Designing a minibinder against a Vibrio scophthalmi mobilisation protein

The target is a bacterial mobilisation domain-containing protein from Vibrio scophthalmi, or possibly one domain of it. The binding site runs along its helices and mixes hydrophobic and polar side chains.

Target sequence: MAKTHVIRARIEEDIYKHLEQEKKAKGYPDLSKLLRAKLENEVRDERVFSEFRSDILHYKNDMAKIGNNLNQIAHSLHLFLPVEEERLMKELVNINKIMVHLNLSLSEALIRVDTTRG

Starting binder, 65 residues: MTKEERKELAKELLEASMEFQKRFIDVHDALKDISNTEPIDKAYKKLRKADKARIKVVEKVDAAQ

Predicted structure:
Amino acid sequence: MAKTHVIRARIEEDIYKHLEQEKKAKGYPDLSKLLRAKLENEVRDERVFSEFRSDILHYKNDMAKIGNNLNQIAHSLHLFLPVEEERLMKELVNINKIMVHLNLSLSEALIRVDTTRG
Amino acid sequence: MTKEERKELAKELLEASMEFQKRFIDVHDALKDISNTEPIDKAYKKLRKADKARIKVVEKVDAAQ
Repeated sequence: MAKTHVIRARIEEDIYKHLEQEKKAKGYPDLSKLLRAKLENEVRDERVFSEFRSDILHYKNDMAKIGNNLNQIAHSLHLFLPVEEERLMKELVNINKIMVHLNLSLSEALIRVDTTRG
Repeated sequence: MTKEERKELAKELLEASMEFQKRFIDVHDALKDISNTEPIDKAYKKLRKADKARIKVVEKVDAAQ
């Protein structure tokens, strides 16, 4: 049995009437099934948005670290000190691969949020 | 490719990379209010433009290697 918990609450009359109207309009056989659907959707939506916010924060933090690396490379290219152009180019190429990955990850996260919202 | 040409190509890739990084951060900042779509759309348009410019430079780098 997947359903092992019962929750009870008293609700005001206007809320009850609204739920009965929604049950009828959406074709639910009883309020228990309507309320379960509402709770499941709310928990799923909350989890999706929480994961989205966590993901975009991680992508932002990684991109900020990339910004620091880019600034260091910019400094190296502008100094009179010996500069290993091949090494710096290699670093820039690697940074670009990571930036592509982060950009794709952001796009995928946005698609998942848009799909959930409908 | 000469040392000077390689340095100039590295500068070009650096500048495109910095512009892309800035626009990516701008999109993240706009997403703080995900329901306000106009700032998000504006930021994302700029990110796509920076991405296209960066890709052209990456293609030059790949061809030079």

All structures and binding outcomes here are computational estimates, and none has been measured. Each design makes one replacement in the baseline, the best binder so far.

1. What does S17->E do in the binder's first helix? Result: Predicted affinity decreases sharply. S17 lies against target L70 and hydrogen-bonds to N96, whereas the glutamate design has no reliable pose. A longer, charged side chain probably does not fit.

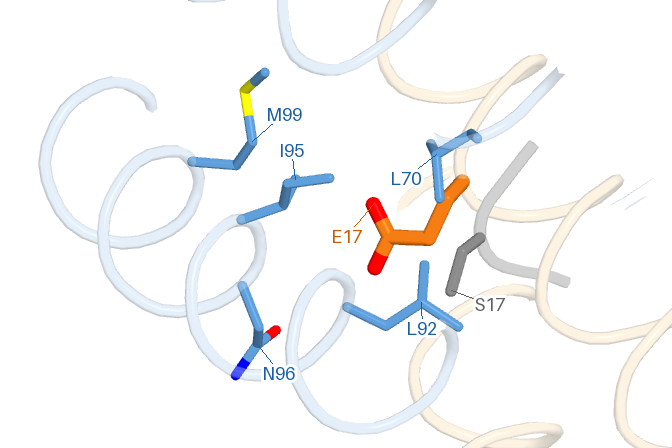
S17->E near target L70, N96 and M99, with the old side chain gray, the new one orange and target residues blue. Dashes in these pictures mark polar contacts in a single prediction; only those that persist from model to model count as bonds in the text.

2. How does Q21->T, a turn further along, fare? Result: The design is predicted to bind much more weakly. Q21 touches target M63, G67 and L70 and hydrogen-bonds to the M63 backbone. Threonine, which yields no dependable complex, may be too short to do so.

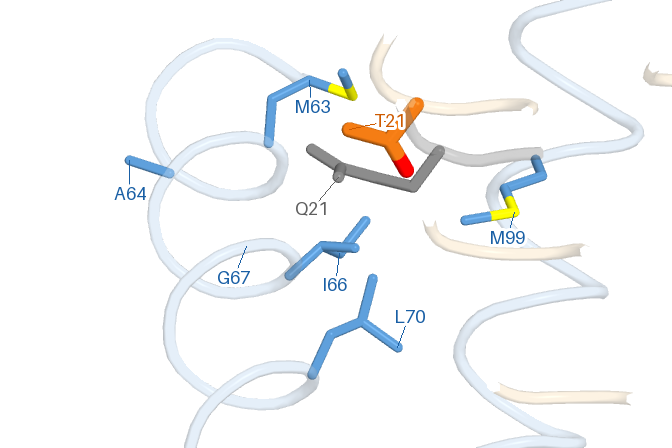
Q21->T near target M63, G67 and L70.

3. What about Q21->E, which keeps the length? Result: Predicted affinity is far lower, and the binder's placement is uncertain. Glutamate cannot donate a hydrogen bond to the target's M63 backbone, so this position seems to need both reach and a donor.

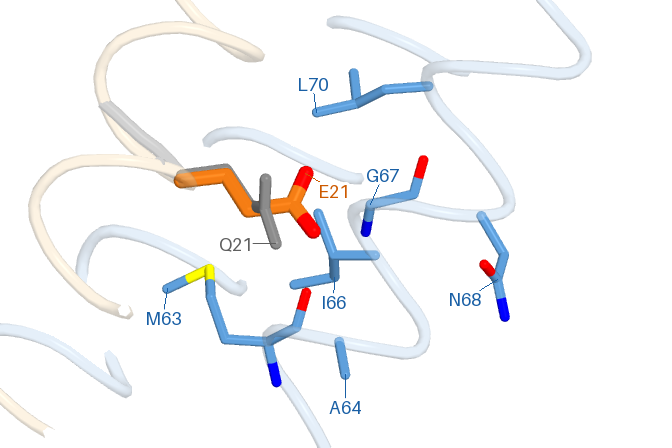
Q21->E laid onto the earlier pose, near target M63, G67 and L70.

4. What follows from F24->G in the first helix? Result: The modelled interface deteriorates greatly, leaving no clear pose. Glycine removes a ring that contacts target Y59, M63, L102, N103 and L106, and may also loosen the helix.

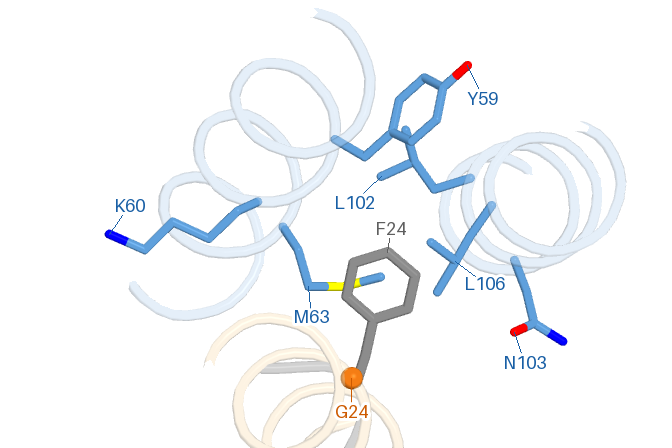
F24->G laid onto the earlier pose, near target Y59, M63, L102 and L106.

5. How does the first helix take L14->F? Result: This replacement is expected to reduce affinity severely. L14 nestles among target L70, I73, A74 and L92. No convincing complex emerges with phenylalanine, whose rigid ring may overfill that space.

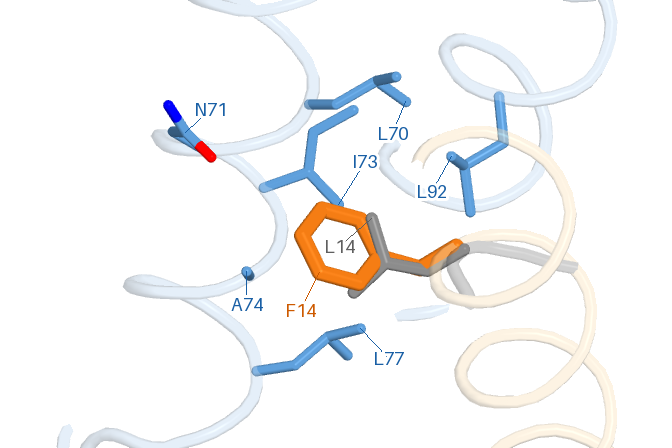
L14->F laid onto the earlier pose, near target L70, I73, A74 and L92.

6. What does R54->L do in the second helix? Result: Predicted affinity decreases steeply, and the docking is unresolved. R54 rests on target N96 and hydrogen-bonds to it. Leucine cannot form that bond, a plausible cause of the loss.

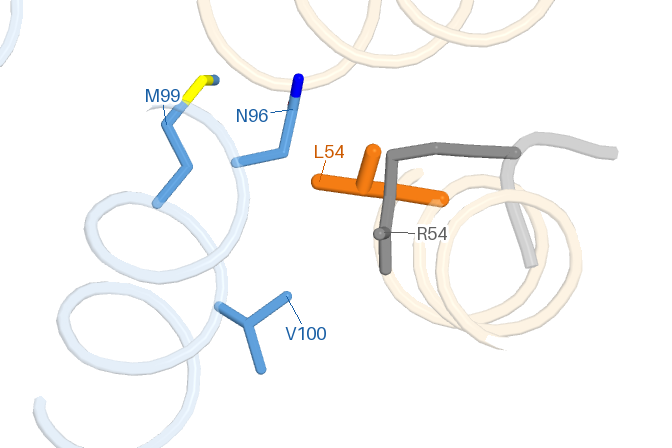
R54->L near target N96, M99 and V100.

7. Back in the first helix, what comes of S17->V? Result: Much weaker binding is predicted, without a settled pose. Like glutamate, valine is larger than serine and lacks the hydroxyl for bonding to target N96, so size, bonding or both may matter.

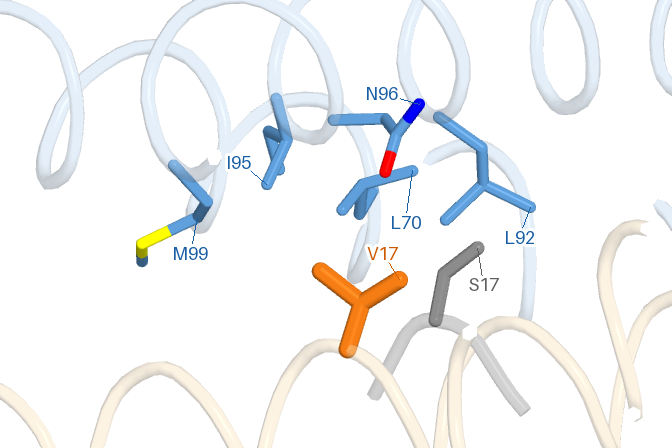
S17->V near target L70, N96 and M99.

8. What is the effect of L9->M, early in the first helix? Result: Predicted affinity is about the same, and the baseline keeps leucine. Both side chains lean on target M89, which apparently accepts either hydrophobic shape.

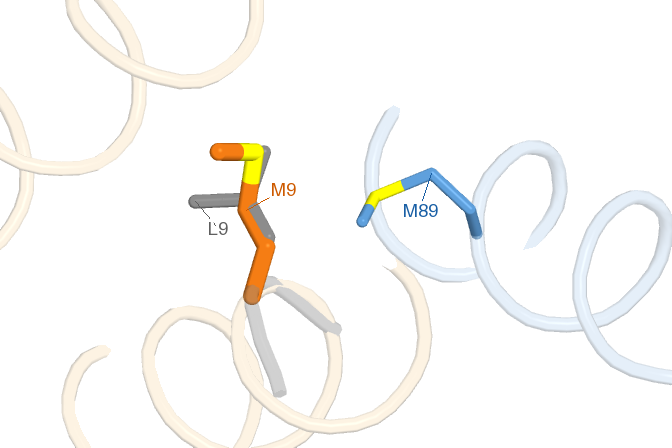
L9->M beside target M89.

9. What happens with I25->V in the same helix? Result: The modelled interface deteriorates markedly. I25 sits against target M63, and the valine design cannot be placed reliably. Losing one carbon may loosen that contact, though this hardly explains so large an effect.

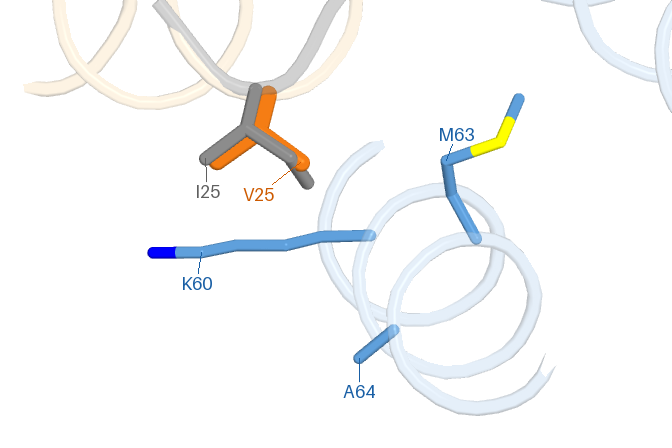
I25->V near target K60, M63 and A64.

10. How does K11->R in the first helix compare? Result: Predicted affinity is essentially unchanged, so lysine stays. K11 grazes target L77 and H78, while arginine, also positive, grazes only L77. Binder K3 gains contact with target P82, and binder L14 with target L77, to no evident benefit.

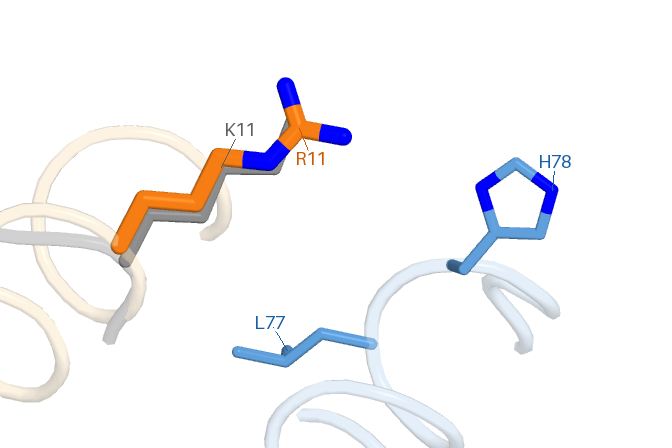
K11->R near target L77 and H78.

11. Where does L14->N lead? Result: The design is predicted to bind far more weakly and has no trustworthy pose. A polar amide likely suits target L70, I73, A74 and L92 poorly. Taken with phenylalanine, this suggests that both size and hydrophobicity count here.

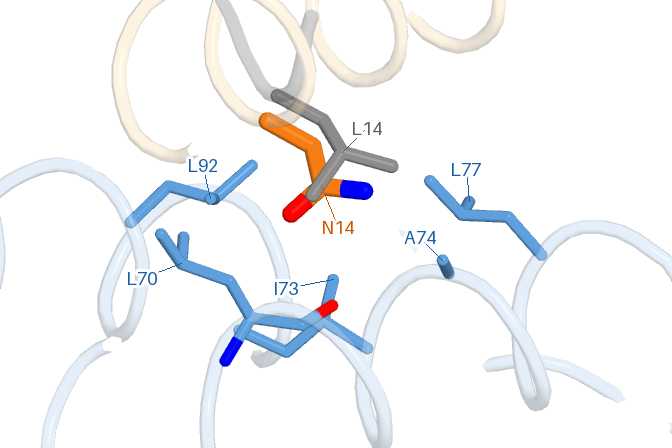
L14->N laid onto the earlier pose, near target L70, I73, A74 and L92.

12. What does H28->F do late in the first helix? Result: Predicted affinity increases, and this design becomes the baseline. Both rings contact target I56 and K60. The less polar phenylalanine probably better matches I56 and the hydrocarbon stretch of K60.

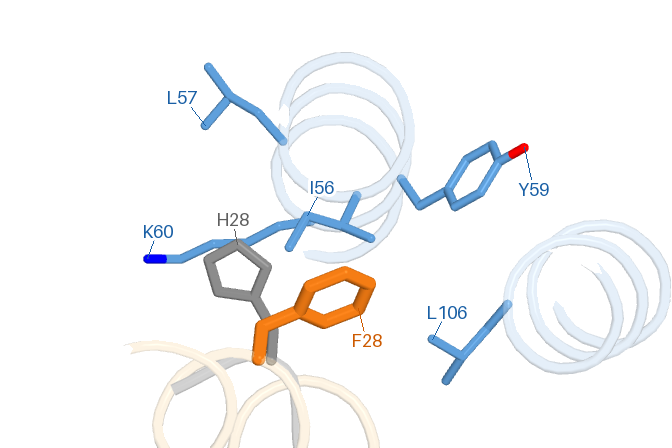
H28->F near target I56, Y59, K60 and L106.

13. With F28 in place, how does R6->L near the binder's N-terminus fare? Result: Predicted affinity is much lower. In this baseline R6 only brushes target E85 and M89. Leucine instead meets target F52, R53 and I56 in a different pose, perhaps because an exposed hydrophobic group favors a competing arrangement.

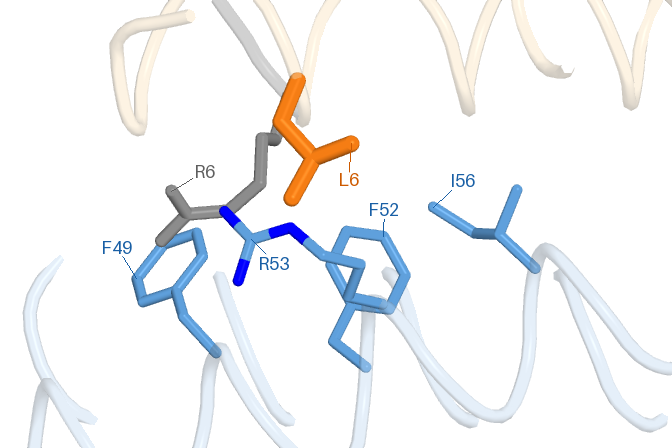
R6->L with the old binder laid onto the new pose, near target F52, R53 and I56.

14. What follows from L47->F in the second helix? Result: The modelled interface deteriorates severely, and no firm pose remains. L47 makes only glancing contact with target N103 and L106, so lost contacts explain little. The ring might crowd the interface or the binder's own helices.

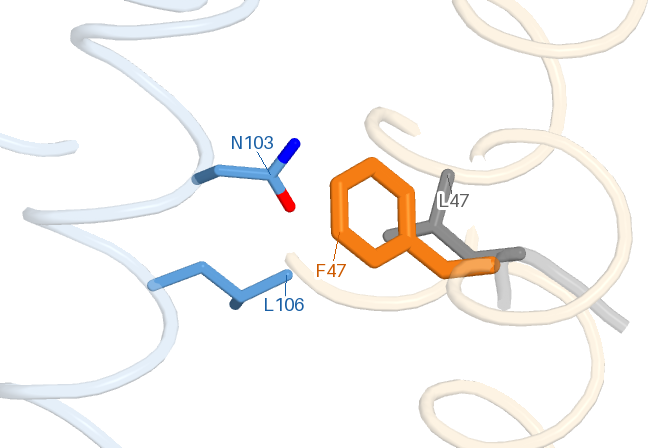
L47->F near target N103 and L106.

15. What does reversing a charge with R6->E do? Result: It is expected to reduce affinity greatly. The pose shifts, trading arginine's faint contact with target E85 and M89 for glutamate against target F49. Both replacements here remove a positive charge, which may help orient the binder near E85.

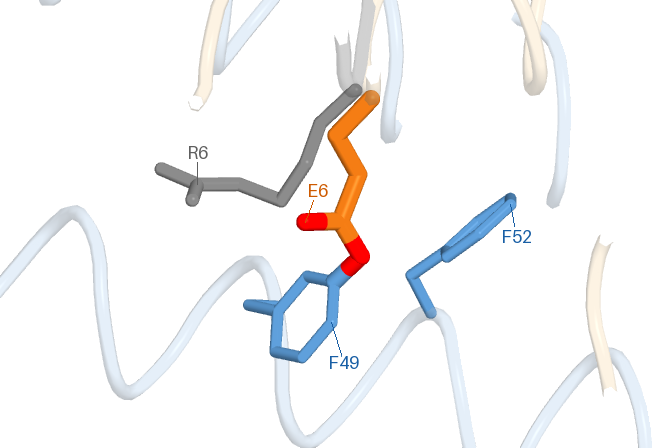
R6->E with the old binder laid onto the new pose, near target F49 and F52.

16. How does the second helix take D51->V? Result: Predicted affinity decreases sharply, with no dependable docking. D51 only skims target N103, so the contacts leave the cause unclear. Valine's loss of polarity or low helix preference could contribute.

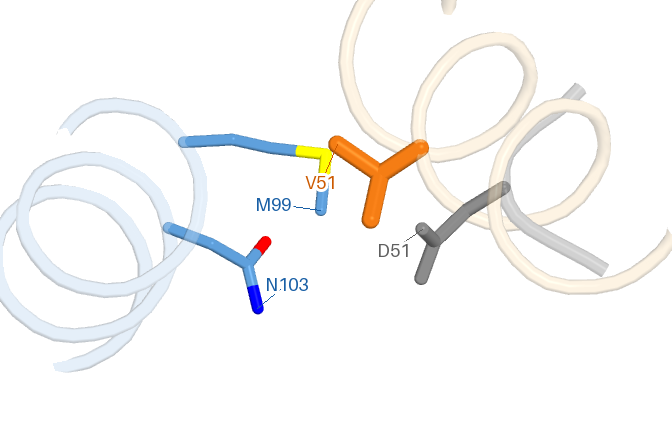
D51->V near target M99 and N103.

17. What comes of L13->Q in the first helix? Result: The binder is predicted to bind much more weakly, and its position is ill defined. L13 presses against target L92, a hydrophobic pairing that polar glutamine probably cannot sustain.

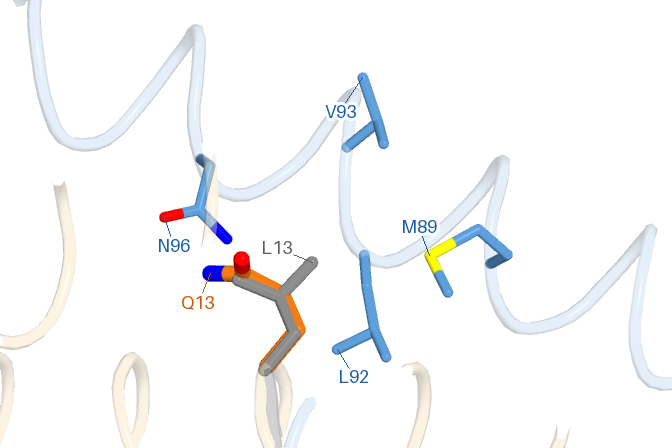
L13->Q laid onto the earlier pose, near target M89, L92 and V93.

18. What does adding a hydroxyl through F24->Y do? Result: The modelled interface improves, and Y24 joins F28 in the baseline. The ring keeps its contacts with target Y59, M63, L102 and L106, and a new hydrogen bond to the L102 backbone likely supplies the gain. Binder F20 also reaches target M63, while binder Q21 loses its M63 backbone bond and its L70 contact.

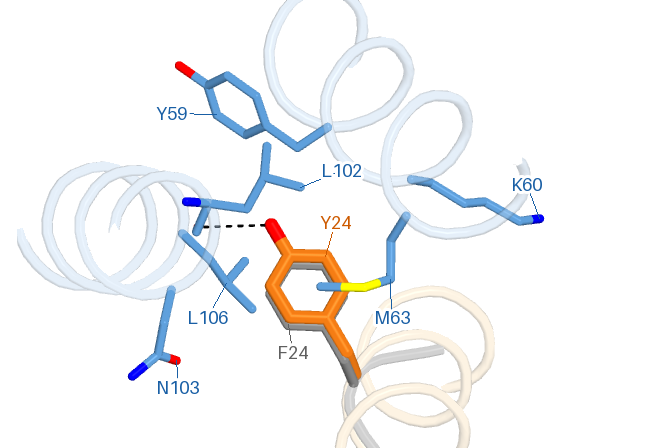
F24->Y near target Y59, M63, L102 and L106.

19. What is the effect of Y44->N in the second helix? Result: The design is predicted to bind more tightly and becomes the baseline. Asparagine keeps the contact with target L110 but loses tyrosine's hydrogen bond to S107. Binder Q21 regains its M63 bond and L70 contact, and binder R48 now hydrogen-bonds to target N103. The smaller residue may let the helices seat better.

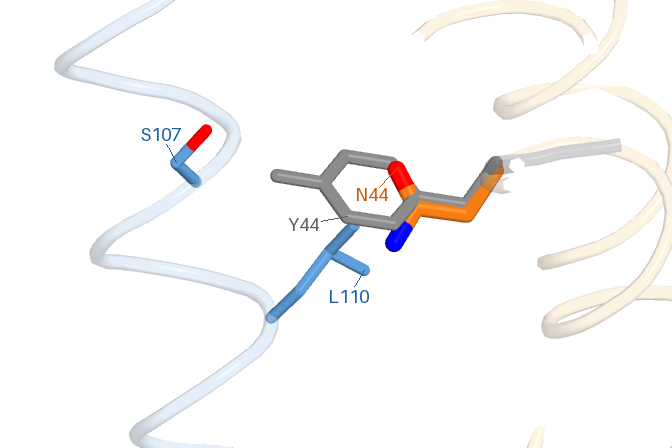
Y44->N near target S107 and L110.

The best design overall carries H28->F, F24->Y and Y44->N. Its interface is modelled with confidence, and its predicted affinity is far higher than that of the starting binder.

Final sequence: MTKEERKELAKELLEASMEFQKRYIDVFDALKDISNTEPIDKANKKLRKADKARIKVVEKVDAAQ

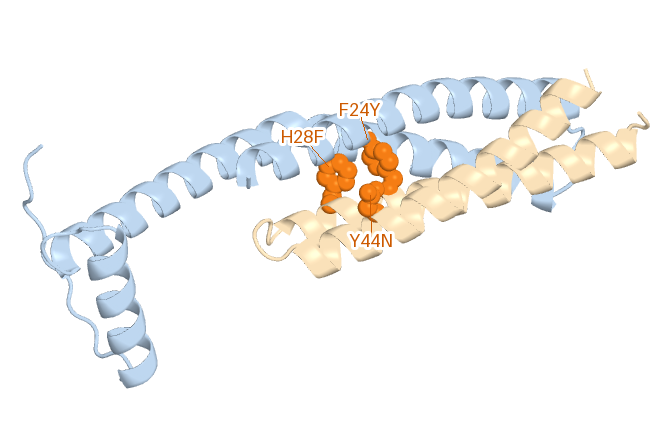
The final complex, with the target pale blue, the binder pale orange and the side chains that differ from the start as orange spheres.

What does this target want from a binder? The predictions favor a long hydrophobic face on the first helix: leucines at 13 and 14 against the target's L70 and L92 region, isoleucine at 25 on M63, and phenylalanine at 28 by I56 and K60. Position 24 favors an aromatic ring, especially a tyrosine that bonds to the target's L102 backbone. Position 9 accepts leucine or methionine, and position 11 lysine or arginine.

They also favor well-placed polar groups: small S17 and long R54 toward target N96, Q21 toward the M63 backbone, and R48 and D51 toward N103, with asparagine preferred over tyrosine at 44. On the binder, they argue against enlarging 14, 17 or 47, making 13 or 14 polar, shortening or charging 21, trimming 24 or 25, making 51 or 54 hydrophobic, and removing the positive charge at 6.